User: An arginine juts from a helix of the DUF309 domain-containing protein from Rhizobiaceae, within reach of two binder helices. How does the binder meet it?
The target: MRSKPVSETARAQAAYRAAYEWPLPPEPYLPGLTKRPDSSDDVHRVAALAPDPTDPNAWRENAAYLAGFRLYNAGFGWEAHEVWEPVWMHAPPHGAERYLLQGLIQLANARLKFAMKRDRAGGRLVGIAAGLLELADYAARGEDVMGVDLPTLLGDTRLASDMPGRTPELHYNA
The starting binder: MRSRIFSPEKLRRLEEIRGKVPERYRDFFEDFVELLSRQGEGSPADAEEEEEILEELRWQFVDR

Computed backbone of the complex, before any changes:
Amino acid sequence: MRSKPVSETARAQAAYRAAYEWPLPPEPYLPGLTKRPDSSDDVHRVAALAPDPTDPNAWRENAAYLAGFRLYNAGFGWEAHEVWEPVWMHAPPHGAERYLLQGLIQLANARLKFAMKRDRAGGRLVGIAAGLLELADYAARGEDVMGVDLPTLLGDTRLASDMPGRTPELHYNA
Amino acid sequence: MRSRIFSPEKLRRLEEIRGKVPERYRDFFEDFVELLSRQGEGSPADAEEEEEILEELRWQFVDR
């Protein structure tokens, strides 16, 4: 019945633009293999937008949270970790949100390891991420958390953990 | 039992890392180590993999 208030829609649109409407770096940062990004680049700027505290109910208005999905899906694992780190740090302690963000960060780290050709390490991290997402799903009792369908993501992550070099694609329901 | 994935020397290094983990990461670190331990049951790690794991823990939780 209820549509979102106009001000919520405007803030969500602004967060989407802040997360998506800037050029990706020319290449993902691979520690030890590429040049470390400048701390003044767009990725660090967007990470600095993460609200403190993280309000799980206002995730659509959290540019750092949204940017992590964009960066992860584009192969920028280190950068996805960077924007999600403050979102995780500012989140309420103990709960589905903390476990979800931990799981997302480990999927980002897994993608980083695969890009660095460290397949064993990457696979290990996909398995760890599945465990964290299971904890999130248990805590959430099967409900969506911050726009994420946890049962689906958990299933995709478990399938990926059995396949060399695979990570799931990430989605949120805006 | 959780130490089954590390040699005694590397278990000592794990404890050194644990001692350096900032308080804000402690719960995340312990969840990670627990999941890692369960993942390794029945599959012994070689020395190279043990070193990779210690380097990963230090990078993620101490030296990021």

Model: That is target R124, which pairs with binder E49 and E52 on helix 3. Binder helix 2 lays Y25 and F28 against target W88, and F32, L35 and L36 against I128. All structures and binding effects here are computed, with no experiment behind them.

User: What does D31L do on binder helix 2?

Model: Predicted binding is improved, making this candidate the reference, the design to beat. Aspartate only grazes target Y99, Q102 and L132, whereas leucine settles against Y99, L132 and L135, which probably suit a nonpolar partner.

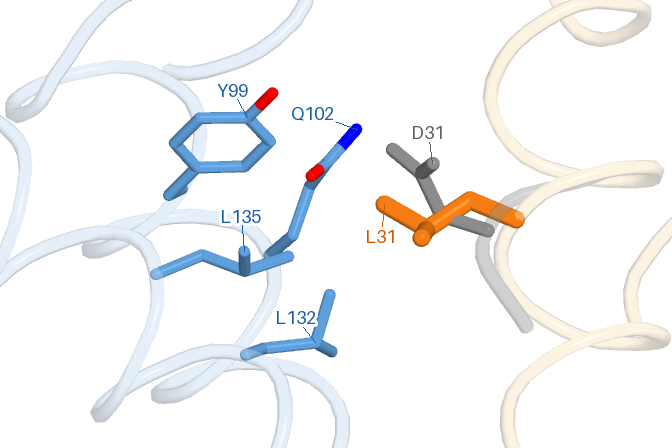
D31L near target Y99, Q102, L132 and L135, with the old side chain gray, the new one orange and target residues blue. Each close-up shows one of several predicted models, with close polar atoms joined by dashes; a bond that most other predictions lack is treated as absent in the text.

User: And L36M+E48D?

Model: Predicted binding is essentially unchanged, so the reference stays. Methionine loosens leucine's hold on target R124 and I128, and the shorter D48 loses the salt bridge to R120. A new bridge from binder E56 to R124 may compensate.

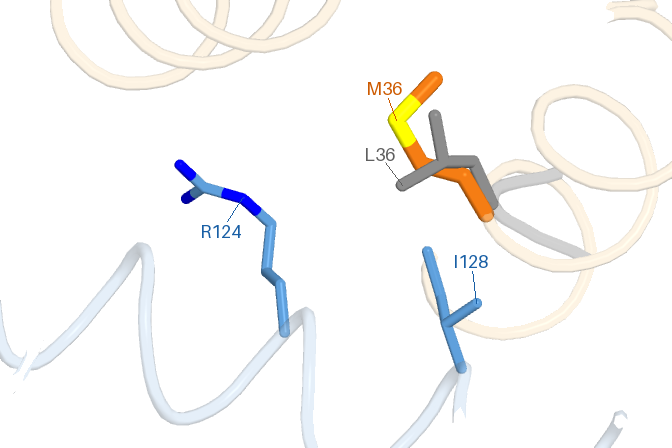
L36M beside target R124 and I128.

User: What about E52W+W59H on helix 3?

Model: The pair ranks worse and is dropped. W52 rests on target A121 and R124 but gives up glutamate's bridges to R120 and R124. The smaller H59 loses tryptophan's contact with N109 and L112. Either change could be responsible.

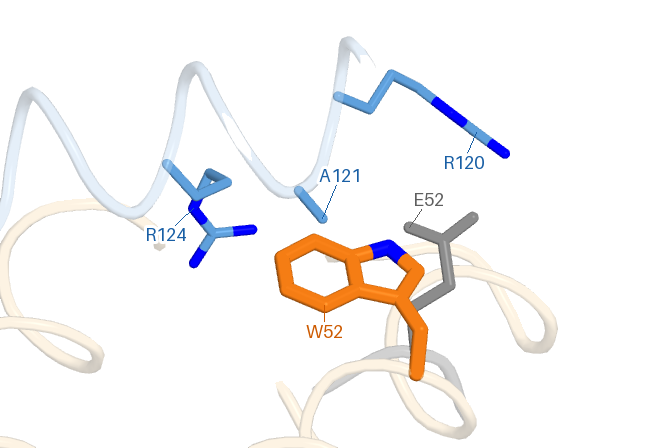
E52W with target R120, A121 and R124.

User: How does E48A+R64K fare?

Model: It ranks level with the reference, which stands. Alanine gives up the bridge to target R120. At the binder's tip, lysine loses arginine's hydrogen bonds to W78 and H81, but still touches H81 and pairs with E82, adding E85. Keeping the positive charge may suffice.

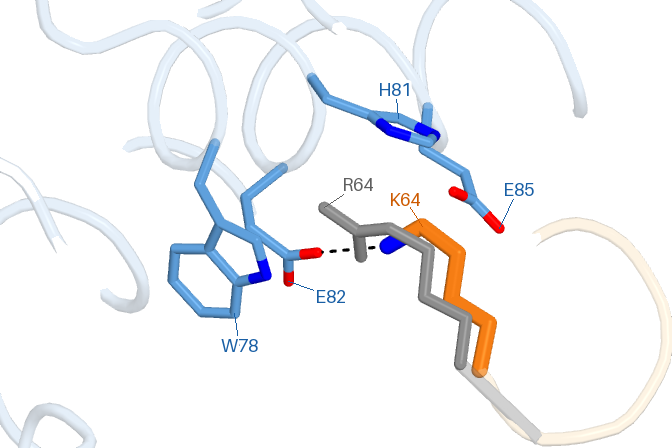
R64K among target W78, H81, E82 and E85.

User: What happens with R2L+F32T+E56D?

Model: Together they are predicted to stabilize the complex, giving a new reference. T32 trades phenylalanine's contact with target Q106, L125 and I128 for a hydrogen bond to Q106. D56 keeps the K113 bridge and adds R118 and R124. Position 2 makes no lasting contact either way. The polar pairings plausibly help, but no edit is isolated.

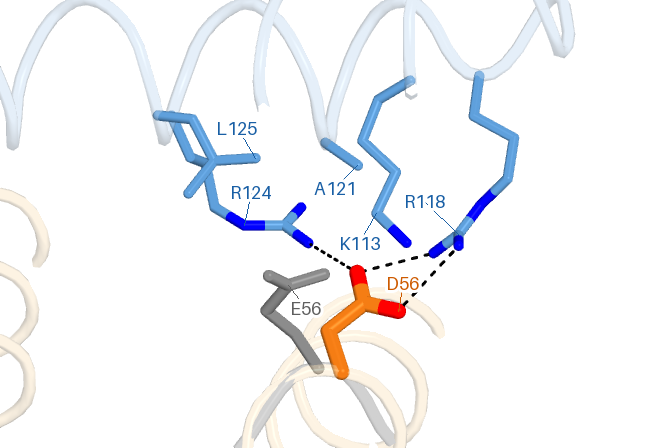
E56D with target K113, R118, A121, R124 and L125.

User: What if L31D restores the aspartate?

Model: Predicted binding holds steady, and L31 stays. Aspartate swaps contact with target Y99 and L132 for a hydrogen bond to Q102. Leucine's earlier advantage therefore seems to depend on the surrounding binder residues.

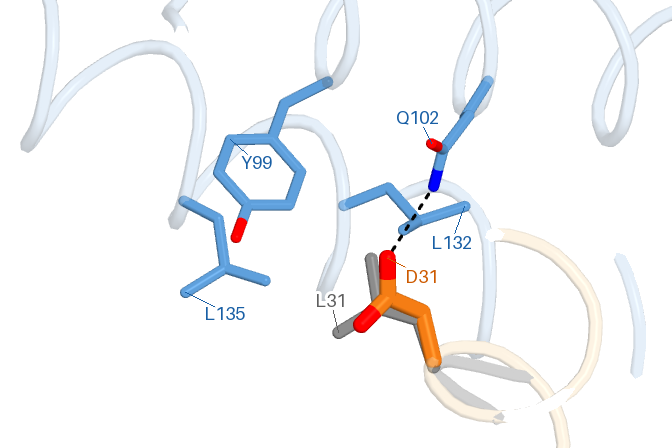
L31D near target Y99, Q102, L132 and L135.

User: And D27E, a turn away?

Model: The ranking hardly moves, so D27 remains. The longer glutamate keeps the bridge to target R98 and adds hydrogen bonds to H94 and Q102. Extra contacts need not bring a predicted gain.

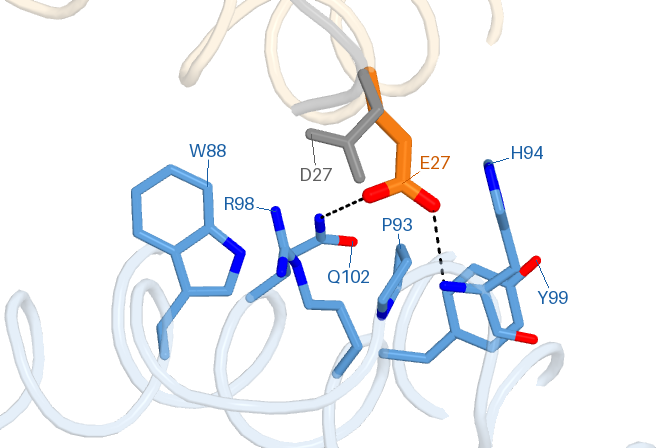
D27E with target W88, P93, H94, R98, Y99 and Q102.

User: What does E52Q do?

Model: It leaves predicted binding about the same and is not kept. Neutral glutamine loses the bridges to target R118 and R124, which look dispensable here, perhaps because binder D56 pairs with both.

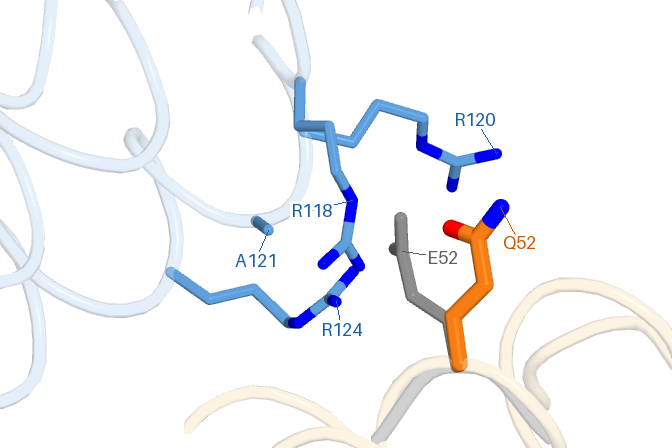
E52Q near target R118, R120, A121 and R124.

User: How about D27E+E52Y?

Model: This candidate roughly ties with the reference, which stays. E27 preserves the bridge to target R98, while tyrosine only brushes R118 and R124. An aromatic is tolerated at 52 here, hinting that W59H contributed to the earlier loss.

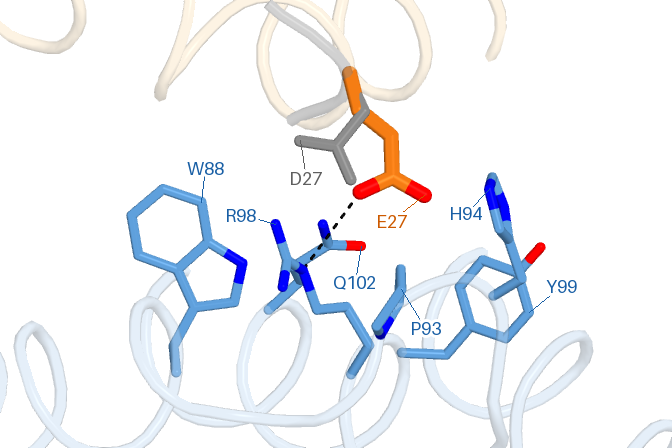
D27E alongside target W88, P93, H94, R98, Y99 and Q102.

User: And L35D+G40S+Q60Y?

Model: Predicted binding is sharply reduced, and the edits are discarded. D35 still touches target I128 but loses G131 and L132. Y60 exchanges glutamine's hydrogen bond to Q106 for contact with N109, K113 and L125. Position 40 has no stable contact before or after. This candidate alone cannot separate their effects.

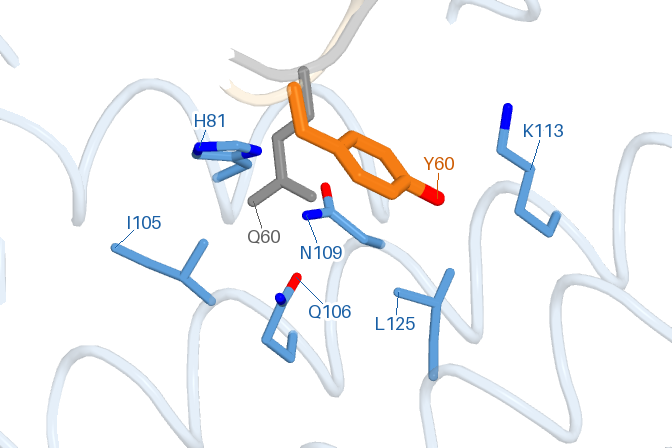
Q60Y with target H81, I105, Q106, N109, K113 and L125.

User: What about L35D+E50A?

Model: This combination is predicted to boost binding and becomes the reference. D35 again gives up target G131 and L132, but now hydrogen-bonds to the I128 backbone, while binder T32, L36 and Q39 gain contacts with I128 or R124. Position 50 stays off the interface, and the credit cannot be divided. Since D35 is compatible with a gain, G40S or Q60Y more likely explains the previous drop.

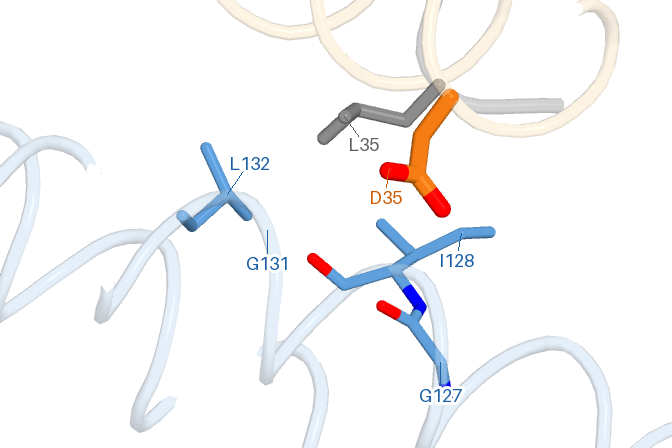
L35D beside target G127, I128, G131 and L132.

User: How does T32V+S43L do?

Model: It ranks far worse, leaving the reference in place. Valine lacks threonine's hydroxyl, and loses both the bond to target Q106 and contact with I128. In the binder's loop, L43 merely skims R120, whereas the S43 backbone bonds to R124. Binder Q39 also loses contacts with R124, so disruption at either site could matter.

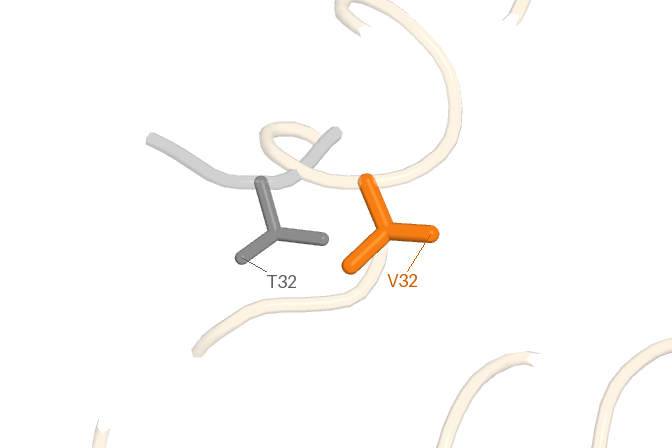
T32V, with the old binder laid onto the new pose and no target residue close enough to draw.

User: And Y25R+E52S+D56Q?

Model: These are predicted to diminish binding greatly and are not adopted. R25 turns tyrosine's hydrogen bond to target E85 into a salt bridge and still touches W88. S52 and Q56 hydrogen-bond to R124, but their predecessors' bridges to R118 vanish, as does D56's to K113. Removing both acids may be too much, though losing the aromatic ring could also count.

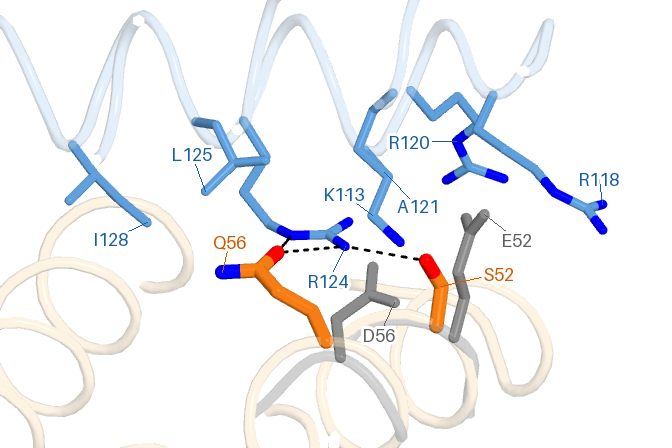
D56Q and E52S with target K113, R118, R120, A121, R124, L125 and I128.

User: What comes of T32D+Q39E+R64E?

Model: The candidate ranks far worse and is set aside. Its placement is too uncertain to describe new contacts. In the reference, T32 bonds to target Q106, Q39 to R124, and R64 pairs with E82. Reversing the charge at 64 could repel E82, but that is conjecture.

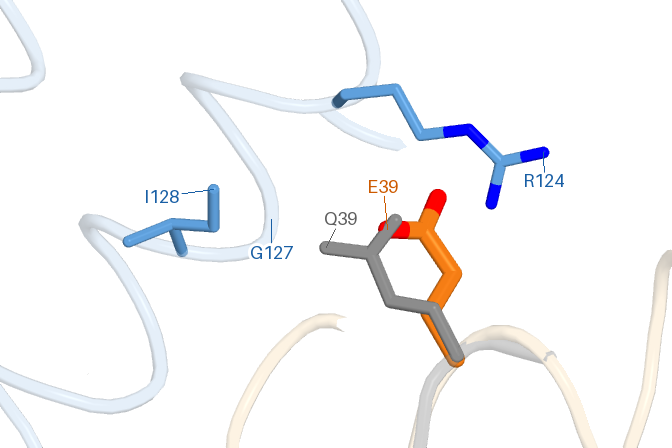
Q39E near target R124, G127 and I128, with the variant laid onto the earlier design's pose.

User: What does L36N do alone?

Model: It is predicted to destabilize the complex severely, so L36 stays. Asparagine hydrogen-bonds to target R124 but loses leucine's snug fit against R124 and I128, and binder T32 and Q39 lose contacts with them too. Given that methionine is tolerated earlier, this position seems to need nonpolar bulk.

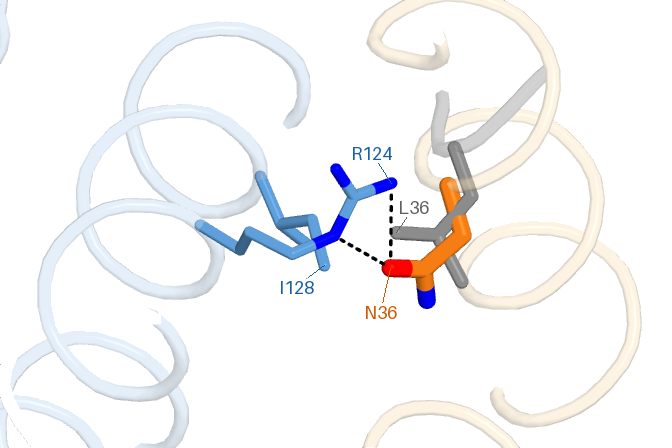
L36N beside target R124 and I128.

User: And R24K+R38S+R64Y?

Model: Predicted binding is heavily reduced, and the reference holds. K24 still touches target M89, and S38 loses only a glancing contact with G127. Y64 hydrogen-bonds to W78, H81 and E82 but cannot form arginine's salt bridge. Binder L36 and Q39 also lose contacts with R124. The missing positive charges may matter, though none is tested alone.

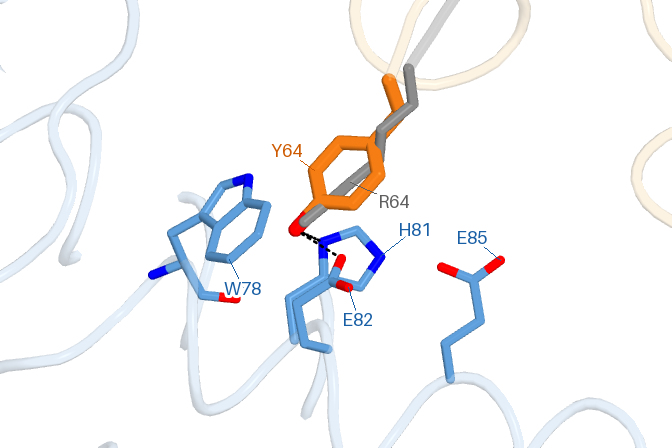
R64Y among target W78, H81, E82 and E85.

User: Which design is best overall?

Model: The one carrying R2L+D31L+F32T+L35D+E50A+E56D, which ranks far better than the start and has a confidently predicted interface.
Its sequence: MLSRIFSPEKLRRLEEIRGKVPERYRDFFELTVEDLSRQGEGSPADAEEAEEILEDLRWQFVDR

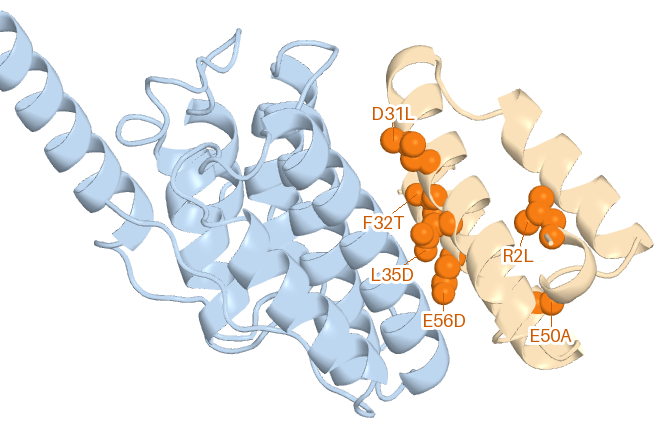
The final complex, with the target pale blue, the binder pale orange and side chains that differ from the start as orange spheres.

User: So what does this target want from a binder?

Model: The predictions most clearly favor a nonpolar side chain at binder 36, against target R124 and I128. Helix 2 also keeps aromatic Y25 and F28 on W88, and L31 on Y99 and L132, although aspartate can serve at 31. Polar T32, D35 and Q39 supply hydrogen bonds to Q106, the I128 backbone and R124.

On helix 3, the predictions favor acids facing target K113 and R118, notably D56, while 48 and 52 tolerate some change. W59 covers W78 and L112, Q60 bonds to Q106, and arginine or lysine at 64 meets E82.

Avoid asparagine at 36. On weaker evidence from combined edits, also avoid neutralizing 52 and 56 together, removing the hydroxyl at 32 or the positive charge at 64, shrinking W59 or enlarging Q60.